# Minibinder variants against an SRPBCC domain-containing protein

The target was a bacterial SRPBCC domain-containing protein.

Target sequence: MVEVDAPAEVVWSVLTDFDRYGDWNPFISRCRADLTVGAPIDMTVQQLAPRPIRMREWIRSVTPGQEFTYSMKPIPLGALRSKRAHTLTPLTGDRTRYESHFELDGWLAPLVGLLFGRGFERGFPAMTTAVEQEAARLHSS

Starting binder sequence: MTAVQAHAEGLRNGVKLIFLGPGINAEFMRIARERRAKLSPDAIRELTDLVSNLFAAVQNGESEETVARAYDAAGDAARRHIQELLDEEARNS

Folding the sequences together gives this model.
């Protein structure tokens, strides 16, 4: 969670202008999506492996200006499920609370944490900070 | 797929990686780093490759047989490389 010196609509625009992710986002260097429930979100993810990883996930919920979520296709037999959520709460004074949430659940989750945990530990905070910085930059320009 | 189902159910101890800010998963990540340091680079490479192959097979919609083979391969590798480490930790607790 971070507090951002920009209104929620500006933070929302940073998060949902998927074609511009490569300009500011150190964790997801390329993104393509239609922000529609059931549509794919395609991402190139840095910092998880020696080479960038291309991922396809699926938009699960959208509350415009407030929140969107996506997740991977579940690995069968309860092995692995994911959830990523980006949530905005307007504050007074043209400020916004941004919360980035990520879950992995299933019996493979400990192994994934062992193999890729460094990348998650570095990459998720880096994106959270970059969202804050880019939104503040756009608001002050 | 039945044997895989029984294995998955017997090992179902899902750990949620929740990243809401500093520290909520910090102890989990510390333990994960310590466990990773105890595995050889070859073991890490093998596990990473097999887990990545499983993810790709599922995400690409490959046949049930291909997914099952990838699933079993990752599970077998995990048993080979990780079970002894976990057994050692249990003896020391």
């Amino acid at each position: 969670m971070v507090e951002v010196d920009a209104p929620a609509e500006v933070v929302w625009s940073v998060l949902t202008d998927f074609d511009r992710y490569g300009d500011w986002n150190p964790f997801i260097s390329r993104c393509r999506a239609d922000l529609t429930v059931g549509a794919p979100i395609d991402m190139t993810v840095q910092q998880l492996a020696p080479r960038p990883i291309r991922m396809r996930e699926w938009i699960r919920s959208v509350t415009p200006g407030q929140e969107f979520t996506y997740s991977m296709k579940p690995i069968p037999l309860g092995a692995l499920r994911s959830k990523r959520a980006h949530t905005l709460t307007p504050l007074t004074g043209d400020r916004t609370r941004y919360e980035s949430h990520f879950e992995l659940d299933g019996w493979l989750a400990p192994l994934v944490g062992l193999l890729f945990g460094r990348g998650f530990e570095r990459g998720f905070p880096a994106m959270t900070t970059a969202v804050e910085q880019e939104a503040a930059r756009l608001h002050s320009s | 797929m039945t044997a895989v189902q029984a294995h998955a159910e017997g090992l179902r101890n899902g750990v949620k990686l929740i990243f809401l800010g500093p520290g909520i998963n910090a102890e989990f990540m510390r333990i994960a780093r310590e466990r990773r340091a105890k595995l050889s680079p070859d073991a890490i490479r093998e596990l990473t490759d097999l887990v990545s192959n499983l993810f790709a097979a599922v995400q690409n919609g490959e046949s049930e047989e291909t997914v099952a083979r990838a699933y079993d391969a990752a599970g077998d590798a995990a048993r080979r490389h990780i079970q002894e480490l976990l057994d050692e930790e249990a003896r020391n607790s």

All complexes were modeled, so structures and binding outcomes alike are predictions rather than measurements.

## 1. Q5M/F19Y/R33K

In the starting binder, Q5 in helix 1 had no consistent partner, F19 on the strand paired with the backbone of target F102 and lay against F124, and R33 in helix 2 formed a salt bridge with target E121. The binder bearing Q5M/F19Y/R33K was predicted to stick less well than the start, which remained the incumbent. Its placement was too uncertain to explain the loss.

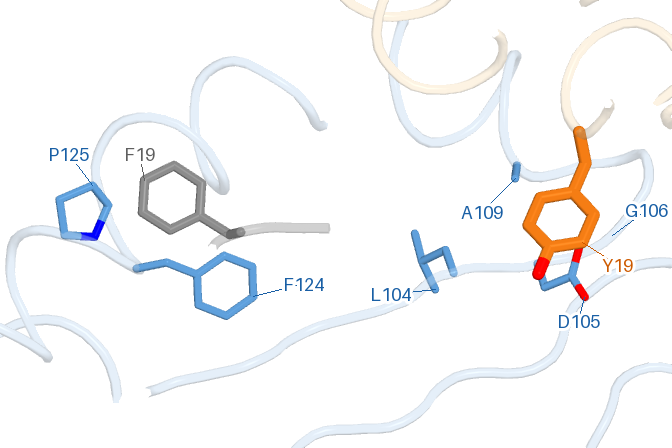
F19Y overlaid on the incumbent's pose (old side chain gray, new orange), with target L104, D105, G106, A109, F124 and P125 in blue. Dashes in these pictures mark polar contacts in a single prediction; the text goes by what most predictions agree on, which may be fewer bonds.

## 2. K16H/L17F/V58K

Binder K16 touched target E103, while its strand neighbor L17 made backbone hydrogen bonds with target E103 and L104 and touched F120. Binder V58 in helix 3 met target K73 and I75. K16H/L17F/V58K was notable for greatly impairing predicted binding. No reliable complex emerged to show which substitution mattered.

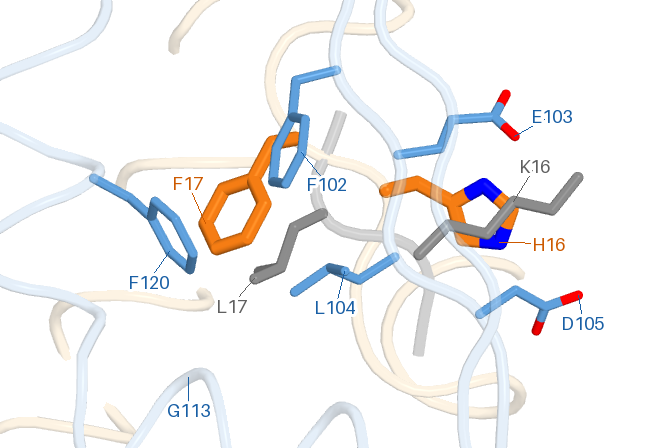
L17F and K16H overlaid on the incumbent's pose, near target E103, L104 and F120.

## 3. Q59S

Binder Q59 in helix 3 hydrogen-bonded to the backbone of target K73. Q59S was unfavorable for modeled binding. The shorter serine may have failed to reach that backbone, although the candidate could not be placed with confidence.

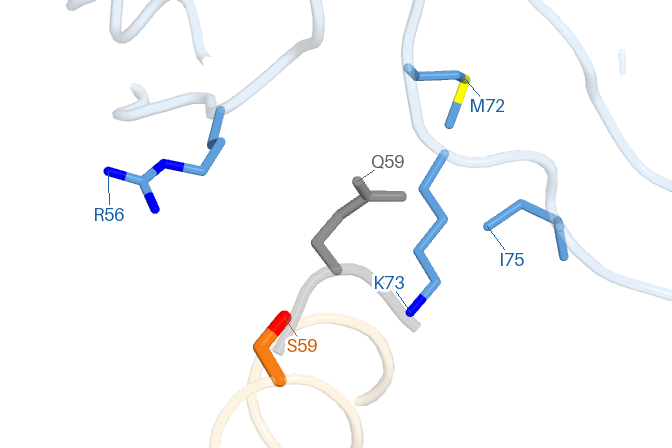
Q59S overlaid on the incumbent's pose, near target R56, M72, K73 and I75.

## 4. Q5E/I18T/Q59S

This candidate combined Q59S with substitutions at binder Q5, which lacked a steady contact, and I18, a strand residue resting on target H101. Compared with the incumbent, it was predicted to reduce affinity. The binding geometry was unresolved, leaving each substitution's share unknown.

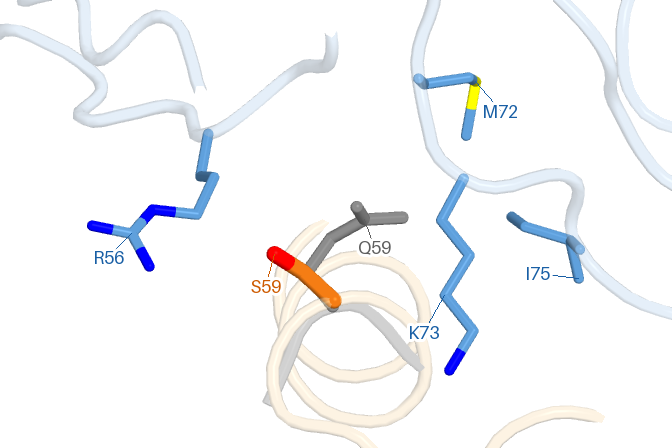
Q59S with target R56, M72, K73 and I75.

## 5. V4I/G14N/L54Y

Binder V4 in helix 1 grazed target L77, binder G14 in a loop brushed target D105, G106 and W107, and binder L54 in helix 3 leaned on target I75. The binder bearing V4I/G14N/L54Y was expected to hold the target more weakly than the incumbent. Tyrosine may have crowded target I75, but no dependable pose supported that guess.

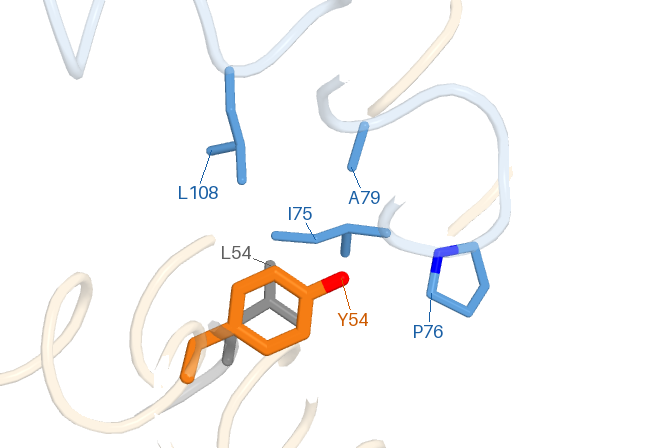
L54Y with target I75, P76, A79 and L108.

## 6. L17I

Binder L17 paired with the target strand at E103 and L104 and touched target F120. L17I merited a look because even this swap between isomers impaired predicted binding. The new contacts were uncertain. Isoleucine branches closer to the backbone, so side-chain shape may have mattered beyond hydrophobicity alone.

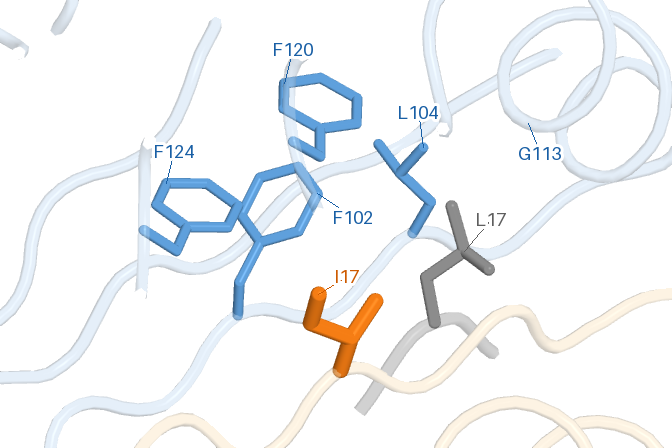
L17I with target F102, L104, F120 and F124.

## 7. L17V/R33K/Q59E

The substitutions fell on binder L17 beside target F120, binder R33 at its salt bridge with target E121, and binder Q59 at the backbone of target K73. Together they were strongly unfavorable for predicted binding, and no trustworthy pose resulted. Every candidate replacing L17 had fared worse, suggesting a preference for leucine, though only L17I isolated that position.

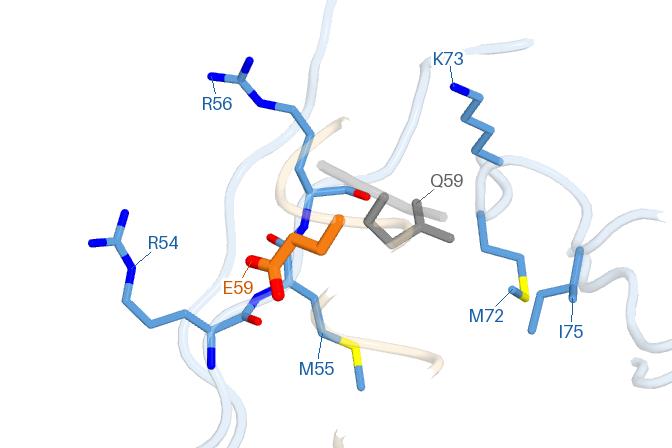
Q59E with target R54, M55, R56 and K73.

## 8. Y71R

Binder Y71 in helix 4 sat among target loop residues I75, L77, A79 and W107, hydrogen-bonding to W107. Y71R was predicted to enhance affinity greatly, and this candidate became the incumbent.

Arginine kept those neighbors but hydrogen-bonded to the backbone of target P76 instead. Its long aliphatic stem probably preserved the packing while its tip reached a carbonyl. Elsewhere, binder A78 gained target L111, while binder F28 and F55 gave up some contacts.

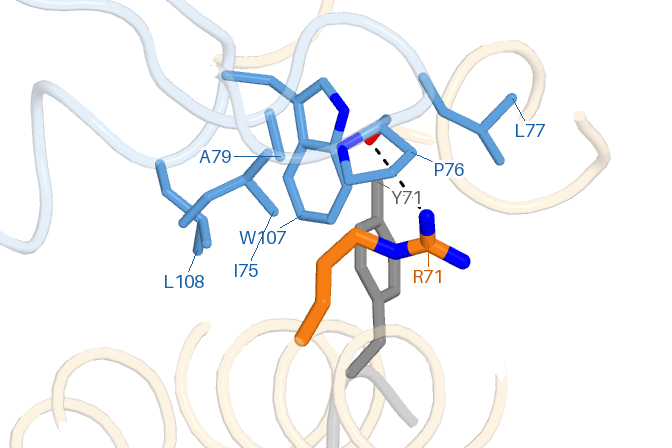
Y71R with target I75, P76, L77, A79 and W107.

## 9. A3L/F19L/R36Y

Binder A3 in helix 1 had no regular partner. Binder F19 paired with target F102 and touched F120, and binder R36 in helix 2 lay on target L114 and bonded to the L115 backbone. The binder bearing A3L/F19L/R36Y was predicted to stick less well than the incumbent.

The pose shifted, binder L19 lost steady contact, and Y36 kept only target L114. Losing the aromatic ring or the arginine's hydrogen bond could each have contributed.

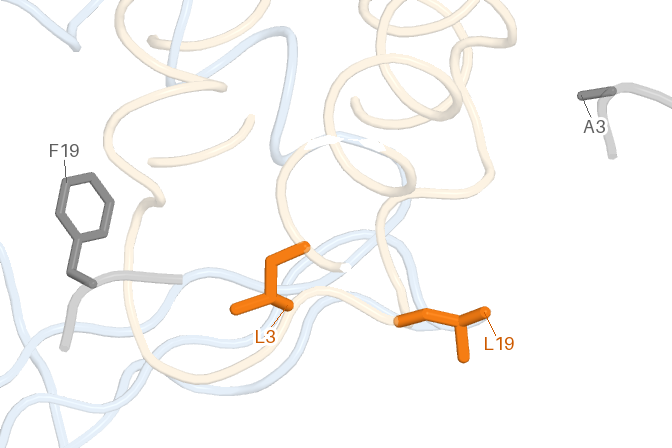
F19L and A3L, with the old binder overlaid on the new pose and no target residue near enough to draw.

## 10. Q59S

With Y71R in place, binder Q59 touched target R54 and M55 and bonded to the R54 backbone. Q59S deserved a second look, because here it improved predicted binding, and it was carried forward.

Serine lay against target M55 and R56 and bonded to the R56 backbone. Binder F28, I44 and F55 gained target P110, L115 and M55, respectively. The contrast with candidate 3 suggested that Y71R had seated helix 3 where a short polar side chain could reach the target strand.

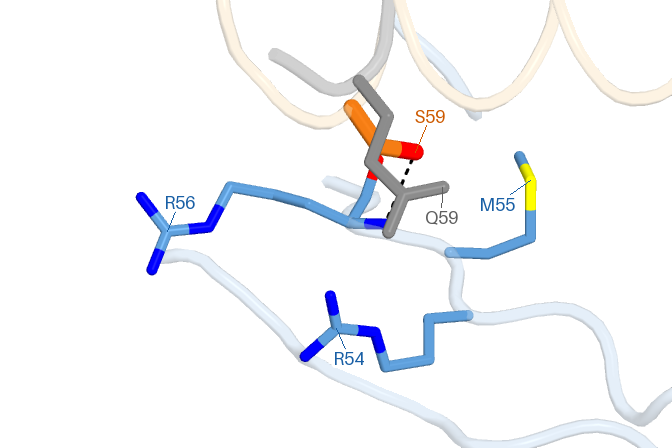
Q59S with target R54, M55 and R56.

## 11. H7F/G10A/S52L

In binder helix 1, H7 touched target P110 and L114 and bonded to the P110 backbone, while G10 skimmed target W107 and P110. Binder S52 in helix 3 scarcely reached target F116. H7F/G10A/S52L was favorable for computed binding and entered the incumbent.

Binder F7 kept the histidine's packing without its hydrogen bond, A10 settled on target P110, and L52 reached target A49, I53 and F116. Fuller coverage of nonpolar surface probably helped, but no single substitution could be credited.

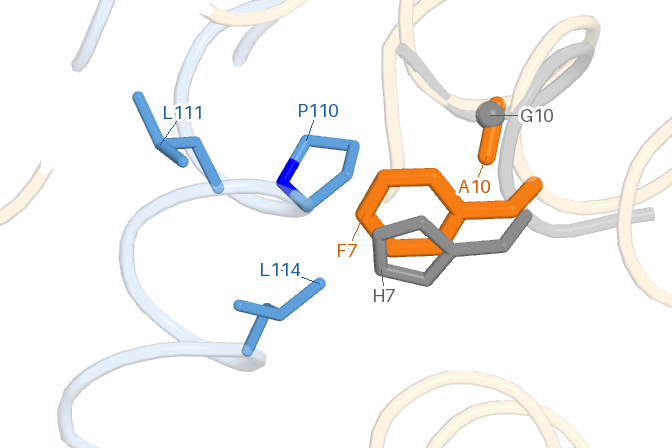
H7F and G10A with target P110, L111 and L114.

## 12. R71H

Binder R71 lay along target I75, L77, A79 and W107 and bonded to the P76 backbone. Compared with the incumbent, R71H was predicted to reduce affinity sharply. Histidine retained only target W107, and contacts around the binder's strand also dropped away. It was probably too short to span a site that both tyrosine and arginine had covered.

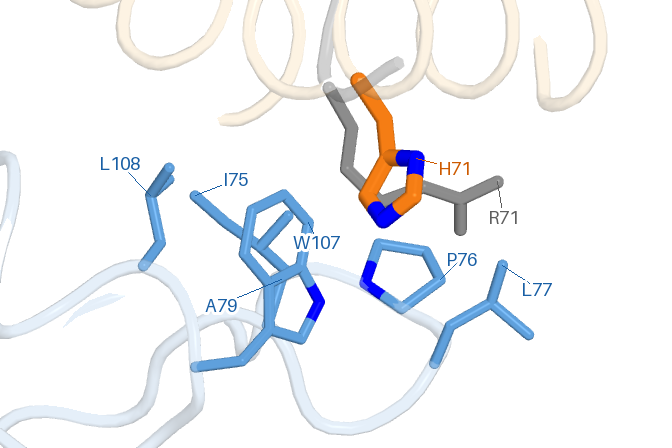
R71H with target I75, P76, L77, A79 and W107.

## 13. V15F

On the binder's strand, V15 paired with the backbone of target G106 and nestled against A109 and P110. The binder bearing V15F was modeled as sticking less well than the incumbent. Phenylalanine made no lasting contact, and binder F19 and L20 lost packing too. The ring likely did not fit the space that valine occupied.

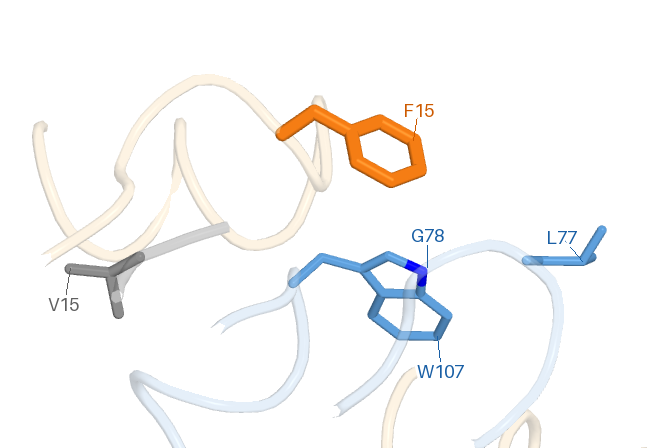
V15F near target L77, G78 and W107, with the old binder overlaid on the new pose.

## 14. M29Y/A32L/I44W

In binder helix 2, M29 touched target G117 and E121, and A32 touched target L114. Binder I44 in helix 3 met target L115. M29Y/A32L/I44W drew attention because it severely impaired predicted binding.

Binder L32 and W44 kept their partners, but Y29 moved to target P110 and L114. Binder K16 lost its salt bridge with target E103, and binder R36 approached the similarly charged target R118. The combined bulk may have pushed the binder out of register.

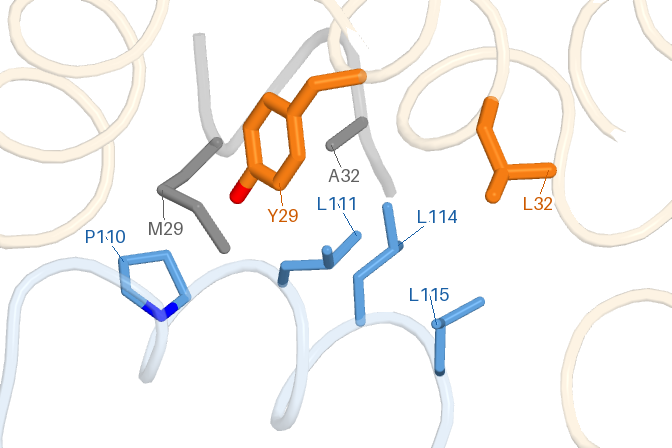
M29Y and A32L near target P110, L111, L114 and L115, with the old binder overlaid on the new pose.

## 15. E64D

Binder E64 in helix 4 made no persistent target contact. E64D was about neutral for predicted binding and was not kept. Aspartate only grazed target K73, so retaining the charge at this peripheral site probably changed little.

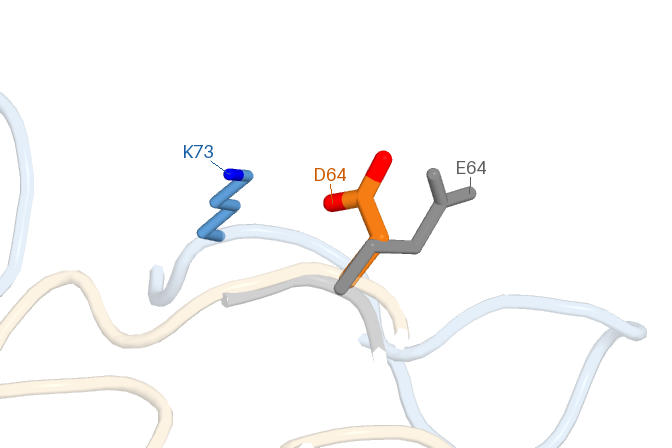
E64D with target K73.

## 16. K16R/F19Y/L20V

Binder K16 formed a salt bridge with target E103 and touched D105. Binder F19 contacted target F102, F120, E121 and F124, and L20 in the following loop met target F124 and P125. Relative to the incumbent, K16R/F19Y/L20V was predicted to lower affinity.

The salt bridge and backbone pairing survived, but binder R16 lost target D105, Y19 lost target E121, and V20 switched to target H101. Small packing losses may have added up.

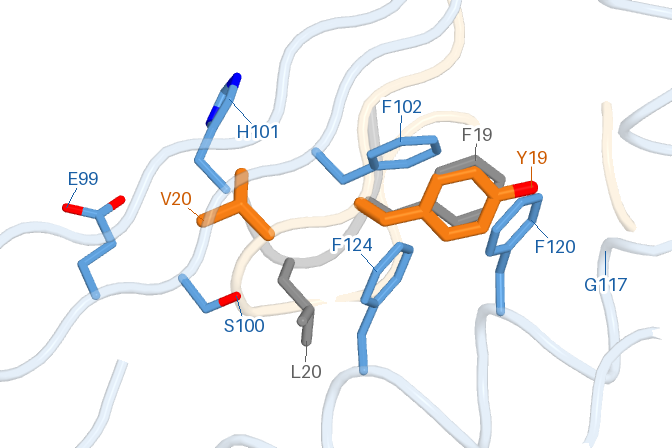
F19Y and L20V with target H101, F102, F120 and F124.

## 17. L47V

Binder L47 in helix 3 rested on target L111 and L115. The binder bearing L47V was expected to stick less well than the incumbent. Valine touched the same residues, so the contacts did not explain the result, though a smaller side chain may have fitted less snugly.

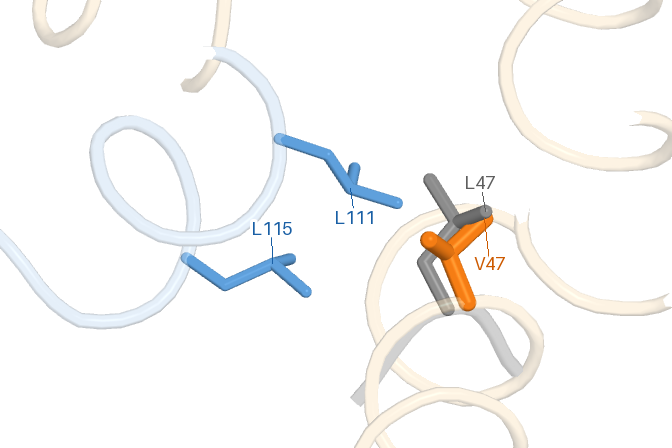
L47V with target L111 and L115.

## 18. F19R

Binder F19 paired with the backbone of target F102 and tucked its ring among target F102, F120 and F124. F19R was instructive because, by itself, it impaired predicted binding.

Arginine traded those contacts for a salt bridge with target E103, and binder V15 lost its backbone bond to target G106. The aromatic cluster probably could not accommodate a charge, disrupting the strand pairing.

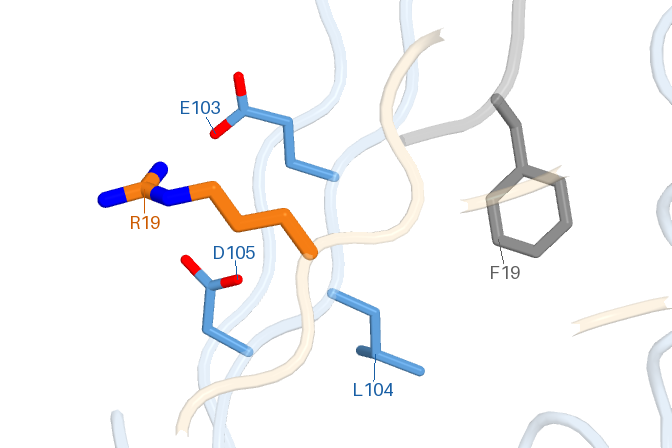
F19R near target E103, L104 and D105, with the old binder overlaid on the new pose.

## 19. R35V

Binder R35 in helix 2 made only glancing contact with target L114. R35V was favorable for predicted binding and was kept.

Valine packed against target L114. Binder F28 gained target G113, binder M29 gained target R118, and binder L20 moved from target F124 and P125 to H101. A compact nonpolar side chain probably suited the target leucine better than a flexible, charged one.

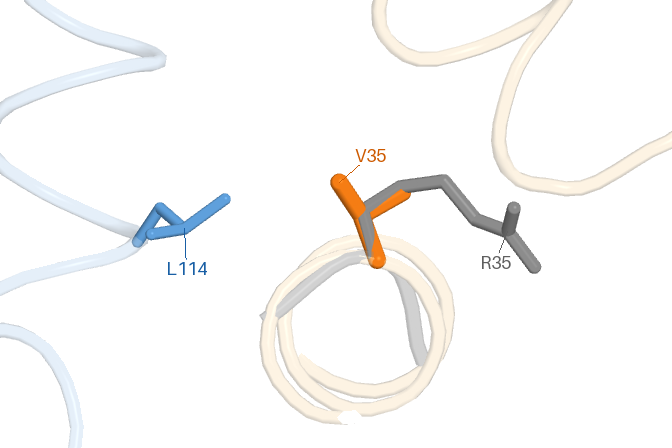
R35V with target L114.

## The best design

The final incumbent carried H7F/G10A/R35V/S52L/Q59S/Y71R. It was predicted to bind far better than the start, with a confidently modeled interface.

Final binder sequence: MTAVQAFAEALRNGVKLIFLGPGINAEFMRIAREVRAKLSPDAIRELTDLVLNLFAAVSNGESEETVARARDAAGDAARRHIQELLDEEARNS

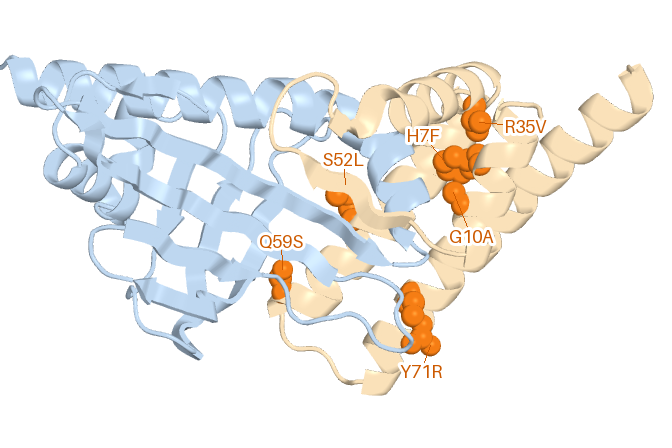
The final complex, with the target pale blue, the binder pale orange and side chains differing from the start as orange spheres.

## What the target wants from a binder

The predictions favored a binder strand paired with the backbone of target F102, L104 and G106. Along that strand they preferred compact V15, K16 opposite target E103, leucine at 17, and F19 in the target's aromatic cluster.

They also favored nonpolar cover for target P110, L111, L114, L115 and F116, supplied by binder residues including F7, A10, V35, L47, V51, L52 and F55. Of these, F7, A10 and L52 were tested only together. At binder position 71, arginine did best, combining loop packing with a bond to the backbone of target P76. Serine at binder position 59 helped only once R71 was present.

On the binder, the predictions argued against a bulky ring at 15, replacing L17, arginine at 19, shortening L47, histidine at 71, and enlarging positions 29, 32 and 44 together.